# Side-chain changes in a minibinder against a P63C domain-containing protein

A tryptophan set in a loop is the most distinctive residue of this site on a bacterial P63C domain-containing protein. Nearby lie a helical face rich in leucine and isoleucine and a patch lined with tyrosines.

Target sequence: MRQQVINNEREKDELQQILRKYISEELLPWQKRFPDIFYKELFRLNGWDYTVKGIQKRPGVVGTWTNKLIYEQLPKGVLEELRNNIPKSESGNSTARYHQLLTDDIGSPHLTAQINQIVTLFQLSDNMKEMWNNFQKLKLRQSGQLDLPFSFDSKGHTKEN

Starting binder, 63 residues in three helices: MEKLKRFLRSLPPEERREAIELVEEIAGIQYYLLRIEYGGDEELLEYYRRYMEDFIREVREDR

In silico complex, binder last:
């Protein structure tokens, strides 16, 4: 009984990995630009459950971190070019158009490089406050001032309002 | 798509039910992340939602 429960837990982890691979390759090809590890690490650094409910609870916070760490870091000309080359749609949402452009392989090597850099910083960090501090050290060498609309709690997690 | 369906069909019934629940959870996670990034493109979001609902229905109805 106890051995079978342990084996089932391992099998579920392996099953989840297999399923995520198939989903990434066959069901959701447009997600190649924002790999699952980016969001999973963002949630880990904040102590958030990486589940449907966890995401639904804080879509604004997740979106703000993505904008701050990824889109605001793109070279000025790159972001403007993405905005100017977005096909017109009745929705008009520029963020959604960015993802459409990137999934259609109009994509920017700058975006891919930025996402990979941030994933590396995530993986080196134990919490979101530490990640932000390391990100600021990196950006000081690039001569930028960074404003942050968040504060952190005693565990280094993003405080939610 | 066919590789994932074949994999799901290869599992014993209880494991297949659990695997389908995991696929549904993963798809839900991706849907709500896409809503964050694609919030203004309701046609894209609806297309994805229907696509995954149809997939789940198909694999649950498999005998």
């Amino acid at each position: 009984m106890r051995q079978q429960v342990i084996n089932n837990e391992r099998e579920k982890d392996e099953l989840q990995q297999i399923l995520r691979k198939y989903i990434s390759e066959e069901l959701l090809p447009w997600q190649k630009r924002f790999p699952d590890i980016f969001y999973k690490e963002l949630f880990r650094l904040n102590g958030w459950d990486y589940t449907v409910k966890g995401i639904q609870k804080r879509p604004g916070v997740v979106g703000t971190w993505t904008n701050k760490l990824i889109y605001e870091q793109l070279p000025k000309g790159v972001l403007e070019e993405l905005r100017n080359n977005i096909p017109k749609s009745e929705s008009g949402n520029s963020t959604a158009r960015y993802h459409q452009l990137l999934t259609d392989d109009i994509g920017s090597p700058h975006l891919t490089a930025q996402i990979n850099q941030i994933v590396t910083l995530f993986q080196l960090s134990d919490n979101m406050k530490e990640m932000w501090n390391n990100f600021q050290k990196l950006k000081l060498r690039q001569s930028g001032q960074l404003d942050l609309p968040f504060s952190f709690d005693s565990k280094g997690h993003t405080k939610e309002n | 798509m066919e590789k994932l369906k074949r994999f799901l069909r290869s599992l014993p019934p209880e494991e297949r039910r659990e695997a389908i629940e995991l696929v549904e959870e993963i798809a839900g996670i991706q849907y709500y992340l896409l809503r964050i990034e694609y919030g203004g493109d309701e046609e894209l979001l609806e297309y994805y939602r229907r696509y995954m609902e149809d997939f789940i229905r198909e694999v649950r109805e498999d005998r």

All structures and binding outcomes here are predicted by computation, and none is measured. Each round mutates the incumbent, the best design so far, and is compared with it.

## Round 1: L22E + Y48F

The binder receives L22E + Y48F, and predicted binding declines steeply. In the incumbent, L22 (helix 2) lies against target L15 and L19, and Y48 (helix 3) meets target L28. The variant cannot be placed reliably on the target. A charge among leucines is the likelier cause, though neither mutation is tested alone.

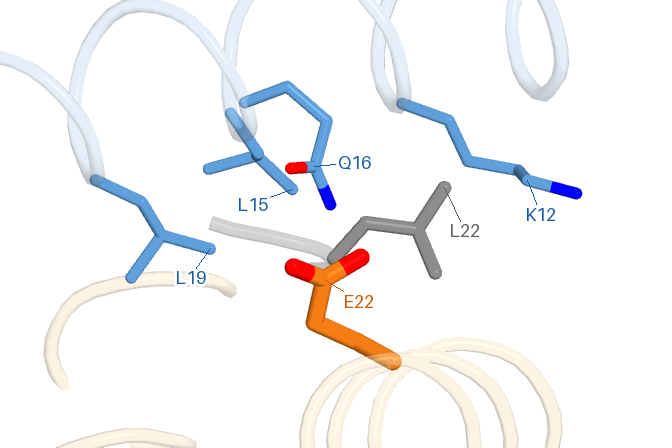
L22E near target K12, L15, Q16 and L19, with the old side chain gray, the new one orange and target residues blue. In every panel, a dashed line is a polar contact in that particular model; the discussion ignores those that don't recur across predictions.

## Round 2: L4I

The L4I variant's predicted affinity rises above the incumbent's. This helix 1 position keeps target Y22 and its backbone hydrogen bond to target E26, trading contact with L27 for E26. Elsewhere, binder E25 gains target T51 and V52, suggesting that the branched side chain subtly reseats the binder. L4I is carried forward.

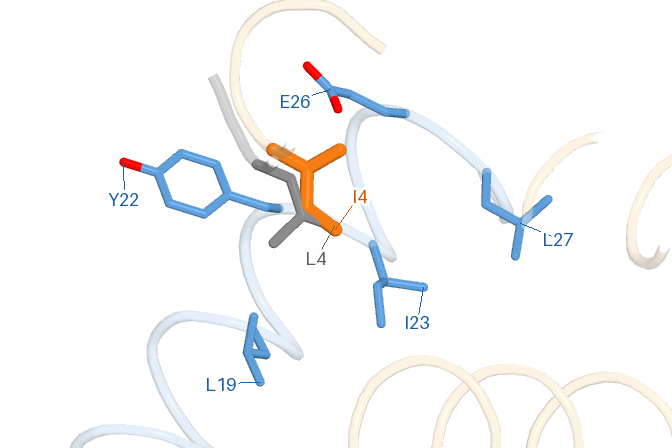
L4I with target L19, Y22, I23, E26 and L27.

## Round 3: Y32S + L33Y

For Y32S + L33Y, the computed verdict is strongly detrimental. In helix 2, serine loses the tyrosine's contacts with target V52 and I55 and its hydrogen bond to Q56. Y33 gives up target W30 and Y50 while gaining K32. The binder shifts, plausibly because one side chain underfills its space and the other crowds it.

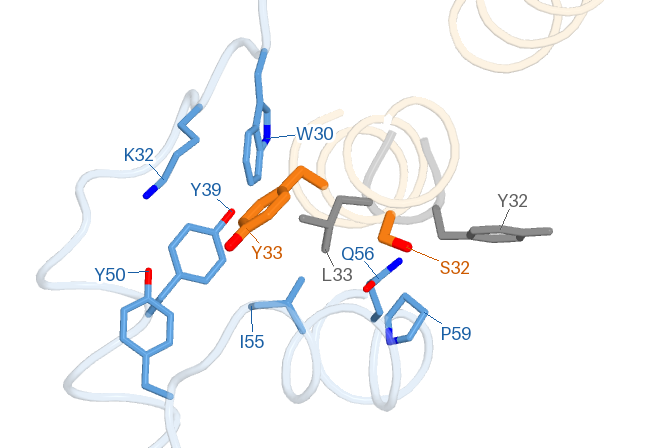
Y32S + L33Y with target W30, K32, Y39, Y50, I55 and Q56.

## Round 4: V23R + I26L

Introducing V23R + I26L brings a large decline in predicted binding. The original helix 2 pair covers target L19, R20 and I23, whereas the variant has no dependable bound arrangement. Arginine probably suits this largely nonpolar face poorly, particularly near the target's own R20, but the leucine may contribute.

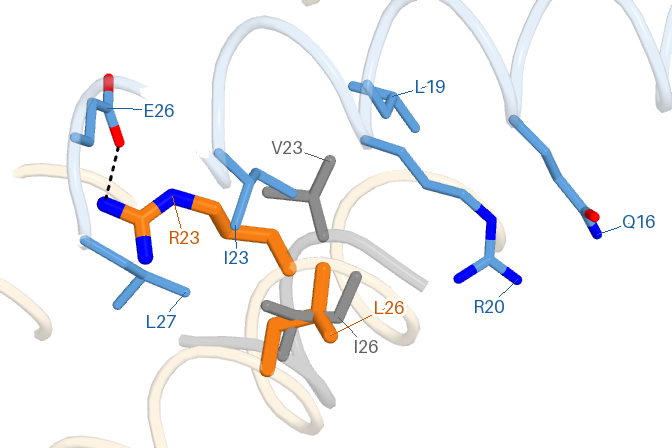
V23R + I26L with target Q16, L19, R20 and I23.

## Round 5: Y32L + Y51F

With Y32L + Y51F, modelled affinity sinks below the incumbent's. L32 retains target V52, I55 and Q56 but cannot hydrogen-bond to Q56. In helix 3, F51 keeps target L27 and adds L28, losing a hydrogen bond to the target E26 backbone. Either missing hydroxyl could matter.

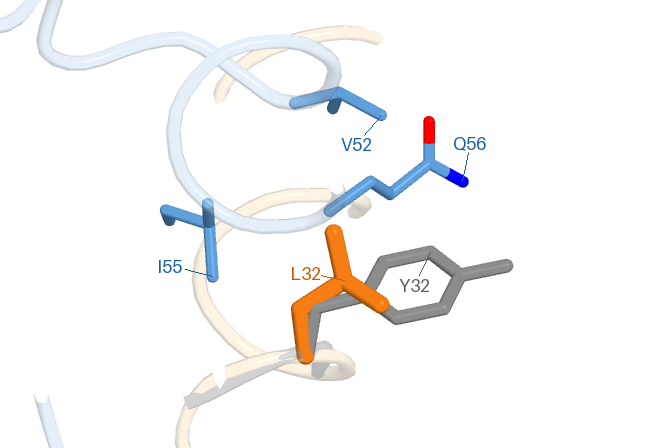
Y32L with target V52, I55 and Q56.

## Round 6: V23I + E25D

V23I + E25D is predicted to be highly detrimental. Binder I23 meets target L19 and I23 just as valine does. Binder E25 contacts target T51 and V52 and hydrogen-bonds to the V52 backbone, whereas aspartate only grazes V52. Its shorter reach is the more evident explanation, although the two effects are not separated.

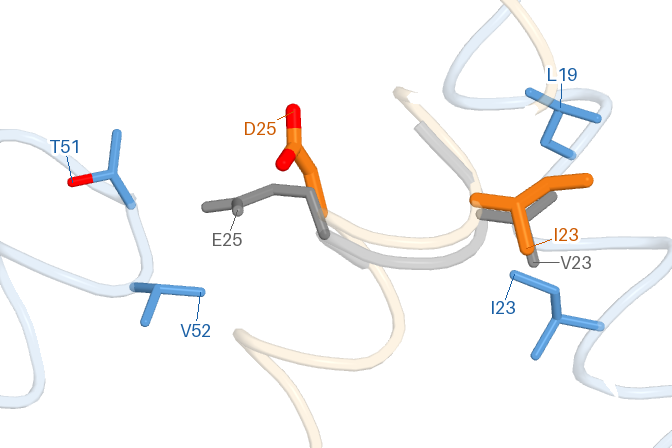
V23I + E25D with target L19, I23, T51 and V52.

## Round 7: L44A

The binder takes L44A, and predicted binding declines. From helix 3, leucine reaches target Y98, L101 and L102, while alanine holds no lasting contact. Binder L34 and Y47 also lose target L102, so in this incumbent the leucine seems to support a small hydrophobic cluster.

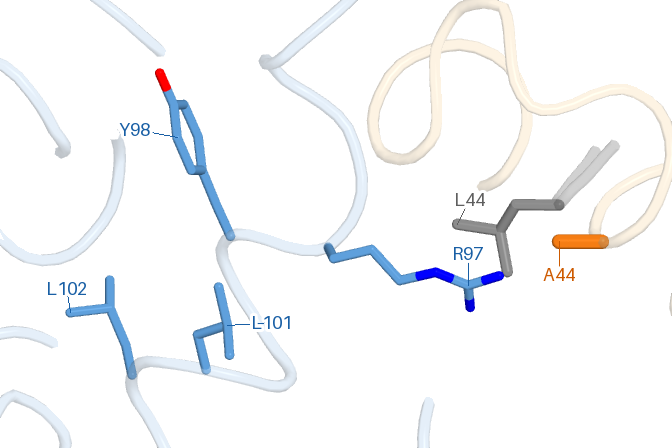
L44A with target R97, Y98, L101 and L102.

## Round 8: I26V + L44Y

The I26V + L44Y variant's expected affinity falls far below the incumbent's. Binder V26 keeps target I23 but loses L19 and R20. Y44 keeps target Y98 and hydrogen-bonds to the W30 backbone, but leaves L101 and L102. Thinner nonpolar contact in two places may outweigh the new bond.

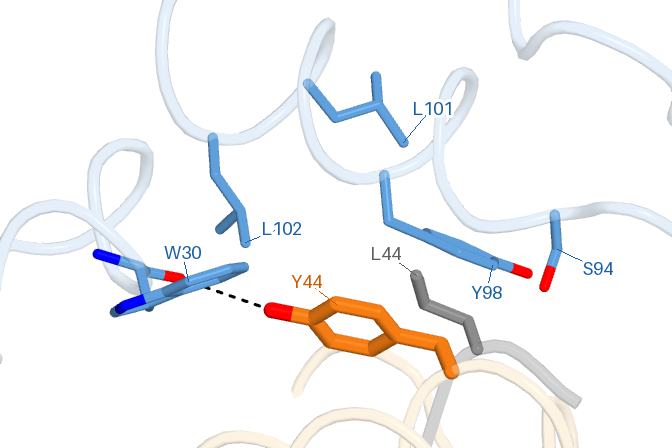
L44Y with target W30, Y98, L101 and L102.

## Round 9: L33I + Y47K

The computed verdict on L33I + Y47K is detrimental. I33 keeps target Y39 and I55 but misses W30 and Y50. In helix 3, Y47 spans target T95, Y98, H99 and L102, and lysine, flexible and lacking a flat ring, holds none of them. Both losses may count.

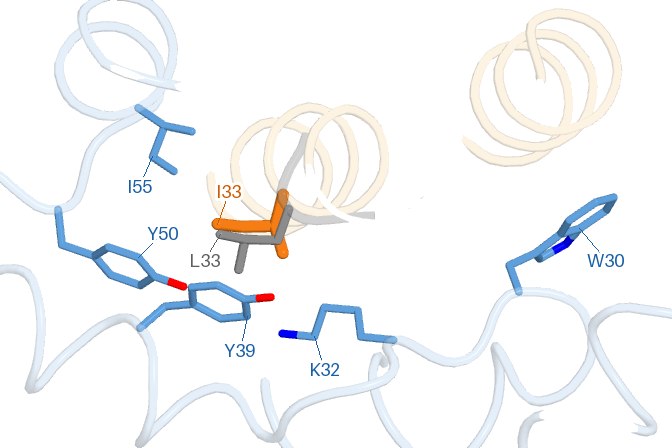
L33I with target W30, K32, Y39, Y50 and I55.

## Round 10: A19Y + L44Y

Making A19Y + L44Y causes a sharp decline in modelled binding. In helix 2, Y19 adds target L19 to the alanine's contact with L15. Y44 exchanges target Y98, L101 and L102 for W30. The binder moves, and K3 and I4 lose their backbone hydrogen bonds to target E26, perhaps because the added bulk does not fit.

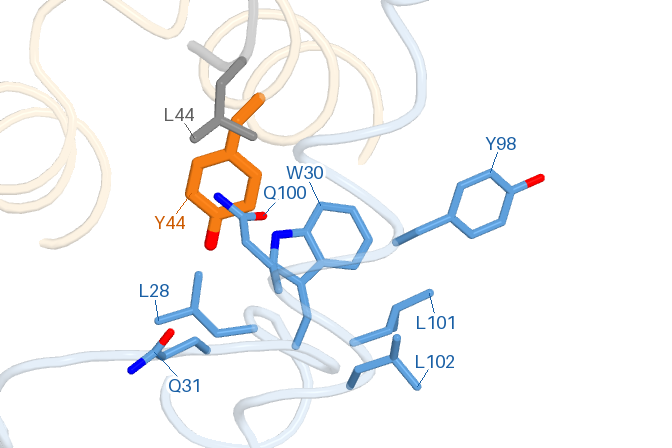
L44Y with target W30, Y98, L101 and L102.

## Round 11: F55A

Predicted affinity for F55A drops below the incumbent's. The helix 3 phenylalanine covers target E26 and L27, and alanine retains only L27. Helix 1 gains contacts with target I23 and L27, but these apparently do not replace the ring, which may also brace the binder's helices.

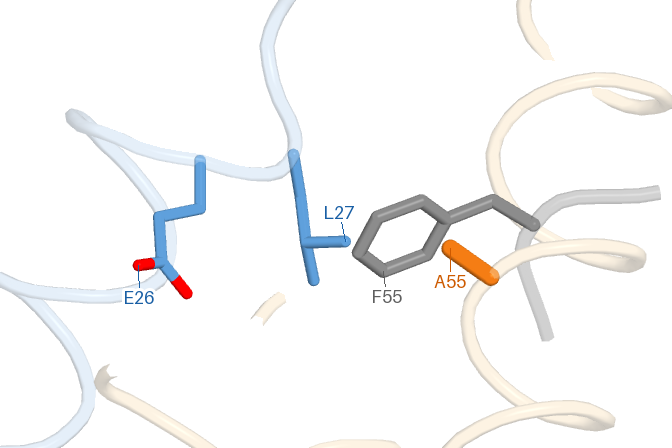
F55A with target E26 and L27.

## Round 12: Y38D + Y48H

The prediction for Y38D + Y48H is strongly detrimental. D38, in helix 2, turns a hydrogen bond with target R33 into a salt bridge. H48 keeps target L28 and W30 but loses L102. The binder shifts and helix 1 loses hydrogen bonds to target E26, so the charge pair seems insufficient to offset replacing two tyrosines.

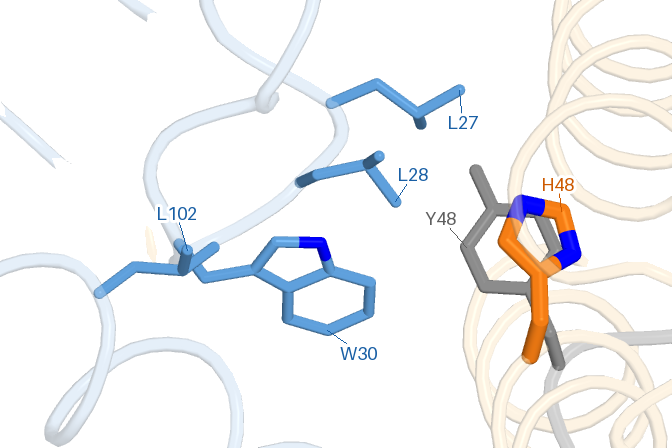
Y48H with target L27, L28, W30 and L102.

## Round 13: L33V

The mutation L33V lowers predicted binding. Of the leucine's partners, target W30, Y39, Y50 and I55, valine reaches only Y39. Tyrosine and isoleucine also lose W30 and Y50, which suggests that this pocket selects for leucine's shape as well as its hydrophobicity.

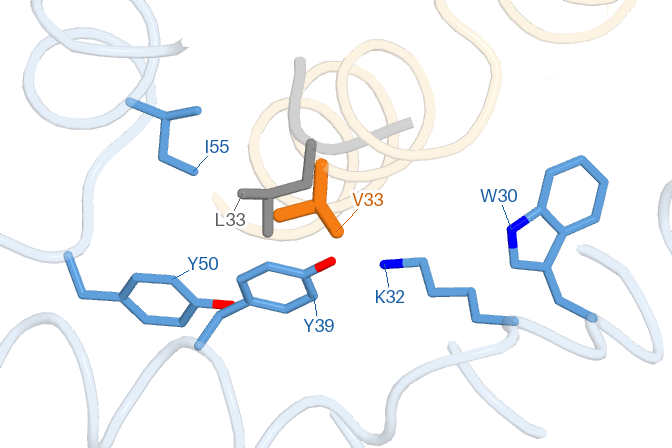
L33V with target W30, Y39, Y50 and I55.

## Round 14: E2S

The E2S variant's computed affinity stays about level with the incumbent's, and the mutation is not kept. Both side chains merely brush target E26 from the start of helix 1, consistent with a peripheral position where charge matters little.

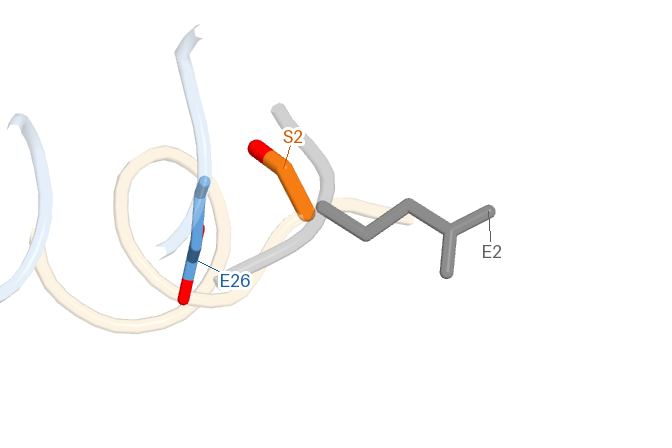
E2S with target E26.

## Round 15: Y47M

Y47M is predicted to be detrimental. Methionine abandons target T95, Y98, H99 and L102 and only skims W30. Since lysine also loses this patch, the broad aromatic ring appears to suit it better than a flexible chain, whether charged or nonpolar.

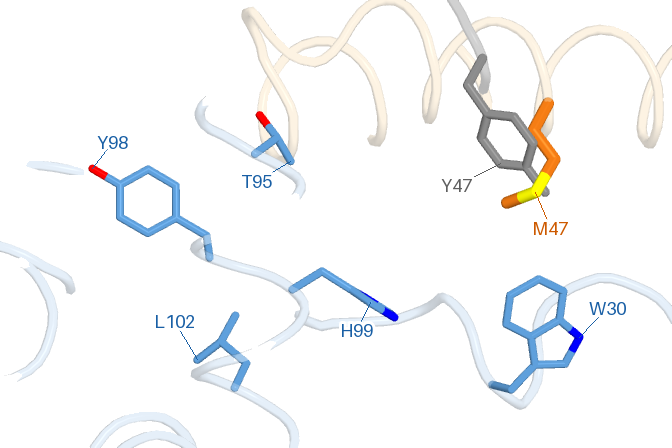
Y47M with target W30, T95, Y98, H99 and L102.

## Round 16: G39E + M52Y

The binder receives G39E + M52Y, and predicted binding improves. Loop position 39 has no persistent target contact before or after. In helix 3, M52 hardly reaches target L27, whereas Y52 rests against target W30, which binder Y51 now also meets. Aromatic contact with the tryptophan is a plausible cause, though not an isolated one. Both mutations are carried forward.

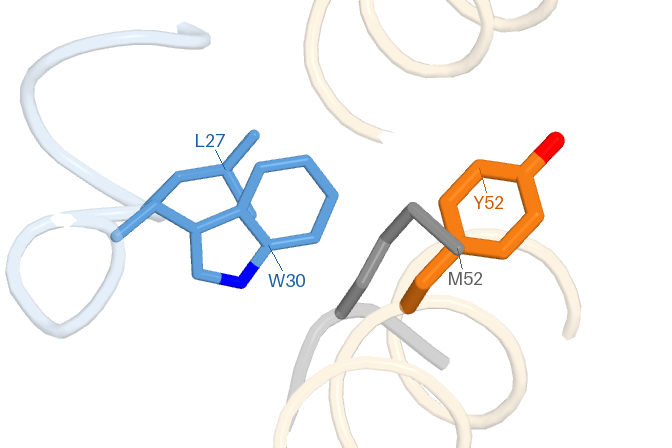
M52Y with target L27 and W30.

## Round 17: I29V + L44A

With I29V + L44A, modelled affinity climbs above the incumbent's. In helix 2, V29 preserves the isoleucine's contacts with target Y50, T51, V52 and I55. A44 loses target L101 and scarcely meets Y98, while binder Q30 gains a hydrogen bond to target K32.

L44A alone is unfavorable in round 7, but here the leucine already lacks target L102 and may have less to lose. The contacts do not clearly explain the gain. Both mutations are kept.

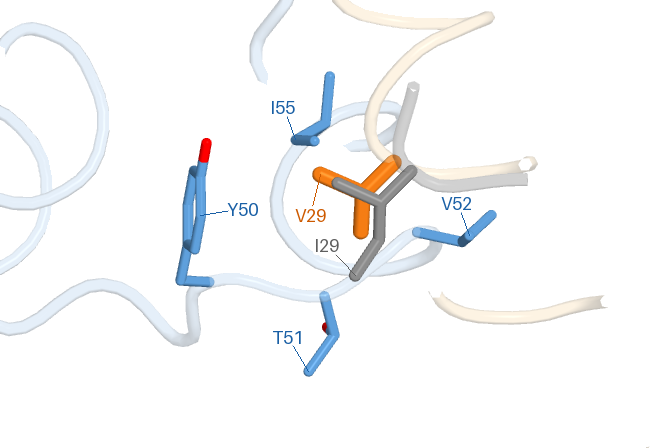
I29V with target Y50, T51, V52 and I55.

## Round 18: G28I + L34I

The computed verdict on G28I + L34I is severely detrimental. In the incumbent's helix 2, G28 just reaches target V52, and L34 lies against target W30 and K32. No trustworthy complex emerges for the variant. Crowding at the glycine or altered branching beside the tryptophan could be responsible.

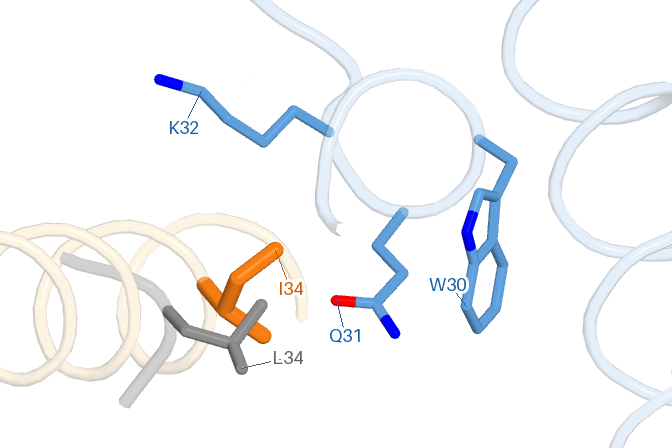
L34I with target W30, Q31 and K32.

## Round 19: Y51F

The mutation Y51F leaves predicted binding essentially unchanged and is not adopted. Phenylalanine loses both hydrogen bonds to target E26, keeps W30 and adds L27 and P29, so nonpolar contact may compensate. This hints that Y32L drives the decline in round 5, although the incumbent differs.

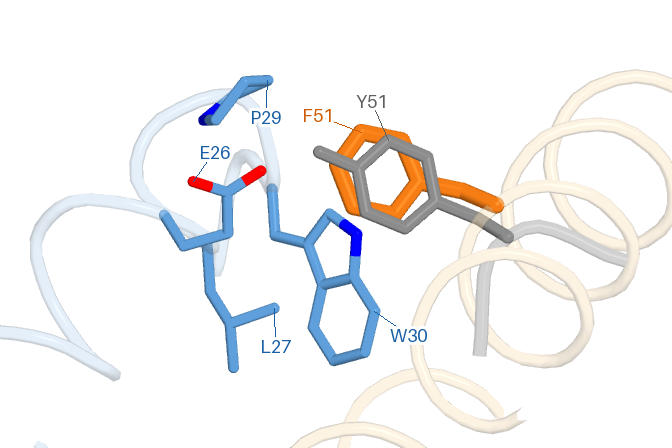
Y51F with target E26, L27, P29 and W30.

## The final design and what the target favors

The best design is that of round 17, carrying L4I + I29V + G39E + L44A + M52Y. Its interface is modelled with confidence, and it is predicted to bind far better than the start.

Final binder sequence: MEKIKRFLRSLPPEERREAIELVEEIAGVQYYLLRIEYEGDEEALEYYRRYYEDFIREVREDR

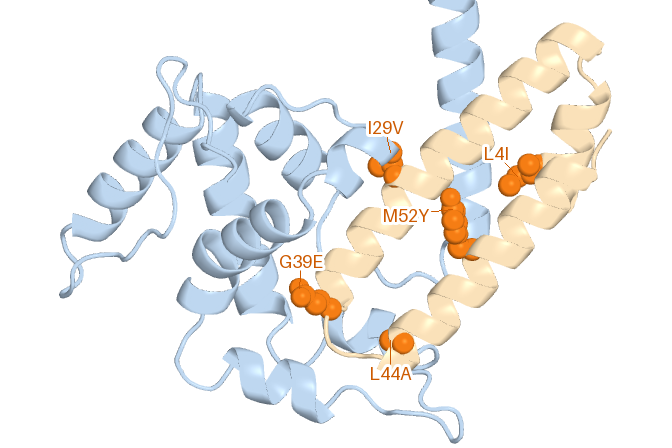
The final complex, with the target pale blue, the binder pale orange and side chains that differ from the start as orange spheres.

Along the target helix bearing L15, L19, Y22 and I23, the predictions favor nonpolar side chains: binder I4, F7, A19, L22, V23 and I26. Across target Y39 and Y50 to Q56, they favor leucine at binder position 33, supported by V29, a large ring at 32 and a glutamate at 25 long enough to reach the target V52 backbone.

Around target W30, the preferred design places L34 and tyrosines at 31, 48, 51 and 52, with the hydroxyl at 51 dispensable. Beside these, binder Q30 and E37 hydrogen-bond to target K32 to Y39. Aromatic rings are also favored at binder 47 and 55, while position 2 tolerates serine and the value of leucine at 44 depends on context.

The predictions argue against reshaping binder L33 or removing the rings at 47 and 55. On the weaker evidence of paired mutations, they also disfavor charge at 22 or 23, shortening 25 or 26, and added bulk at 19, 28 or 44.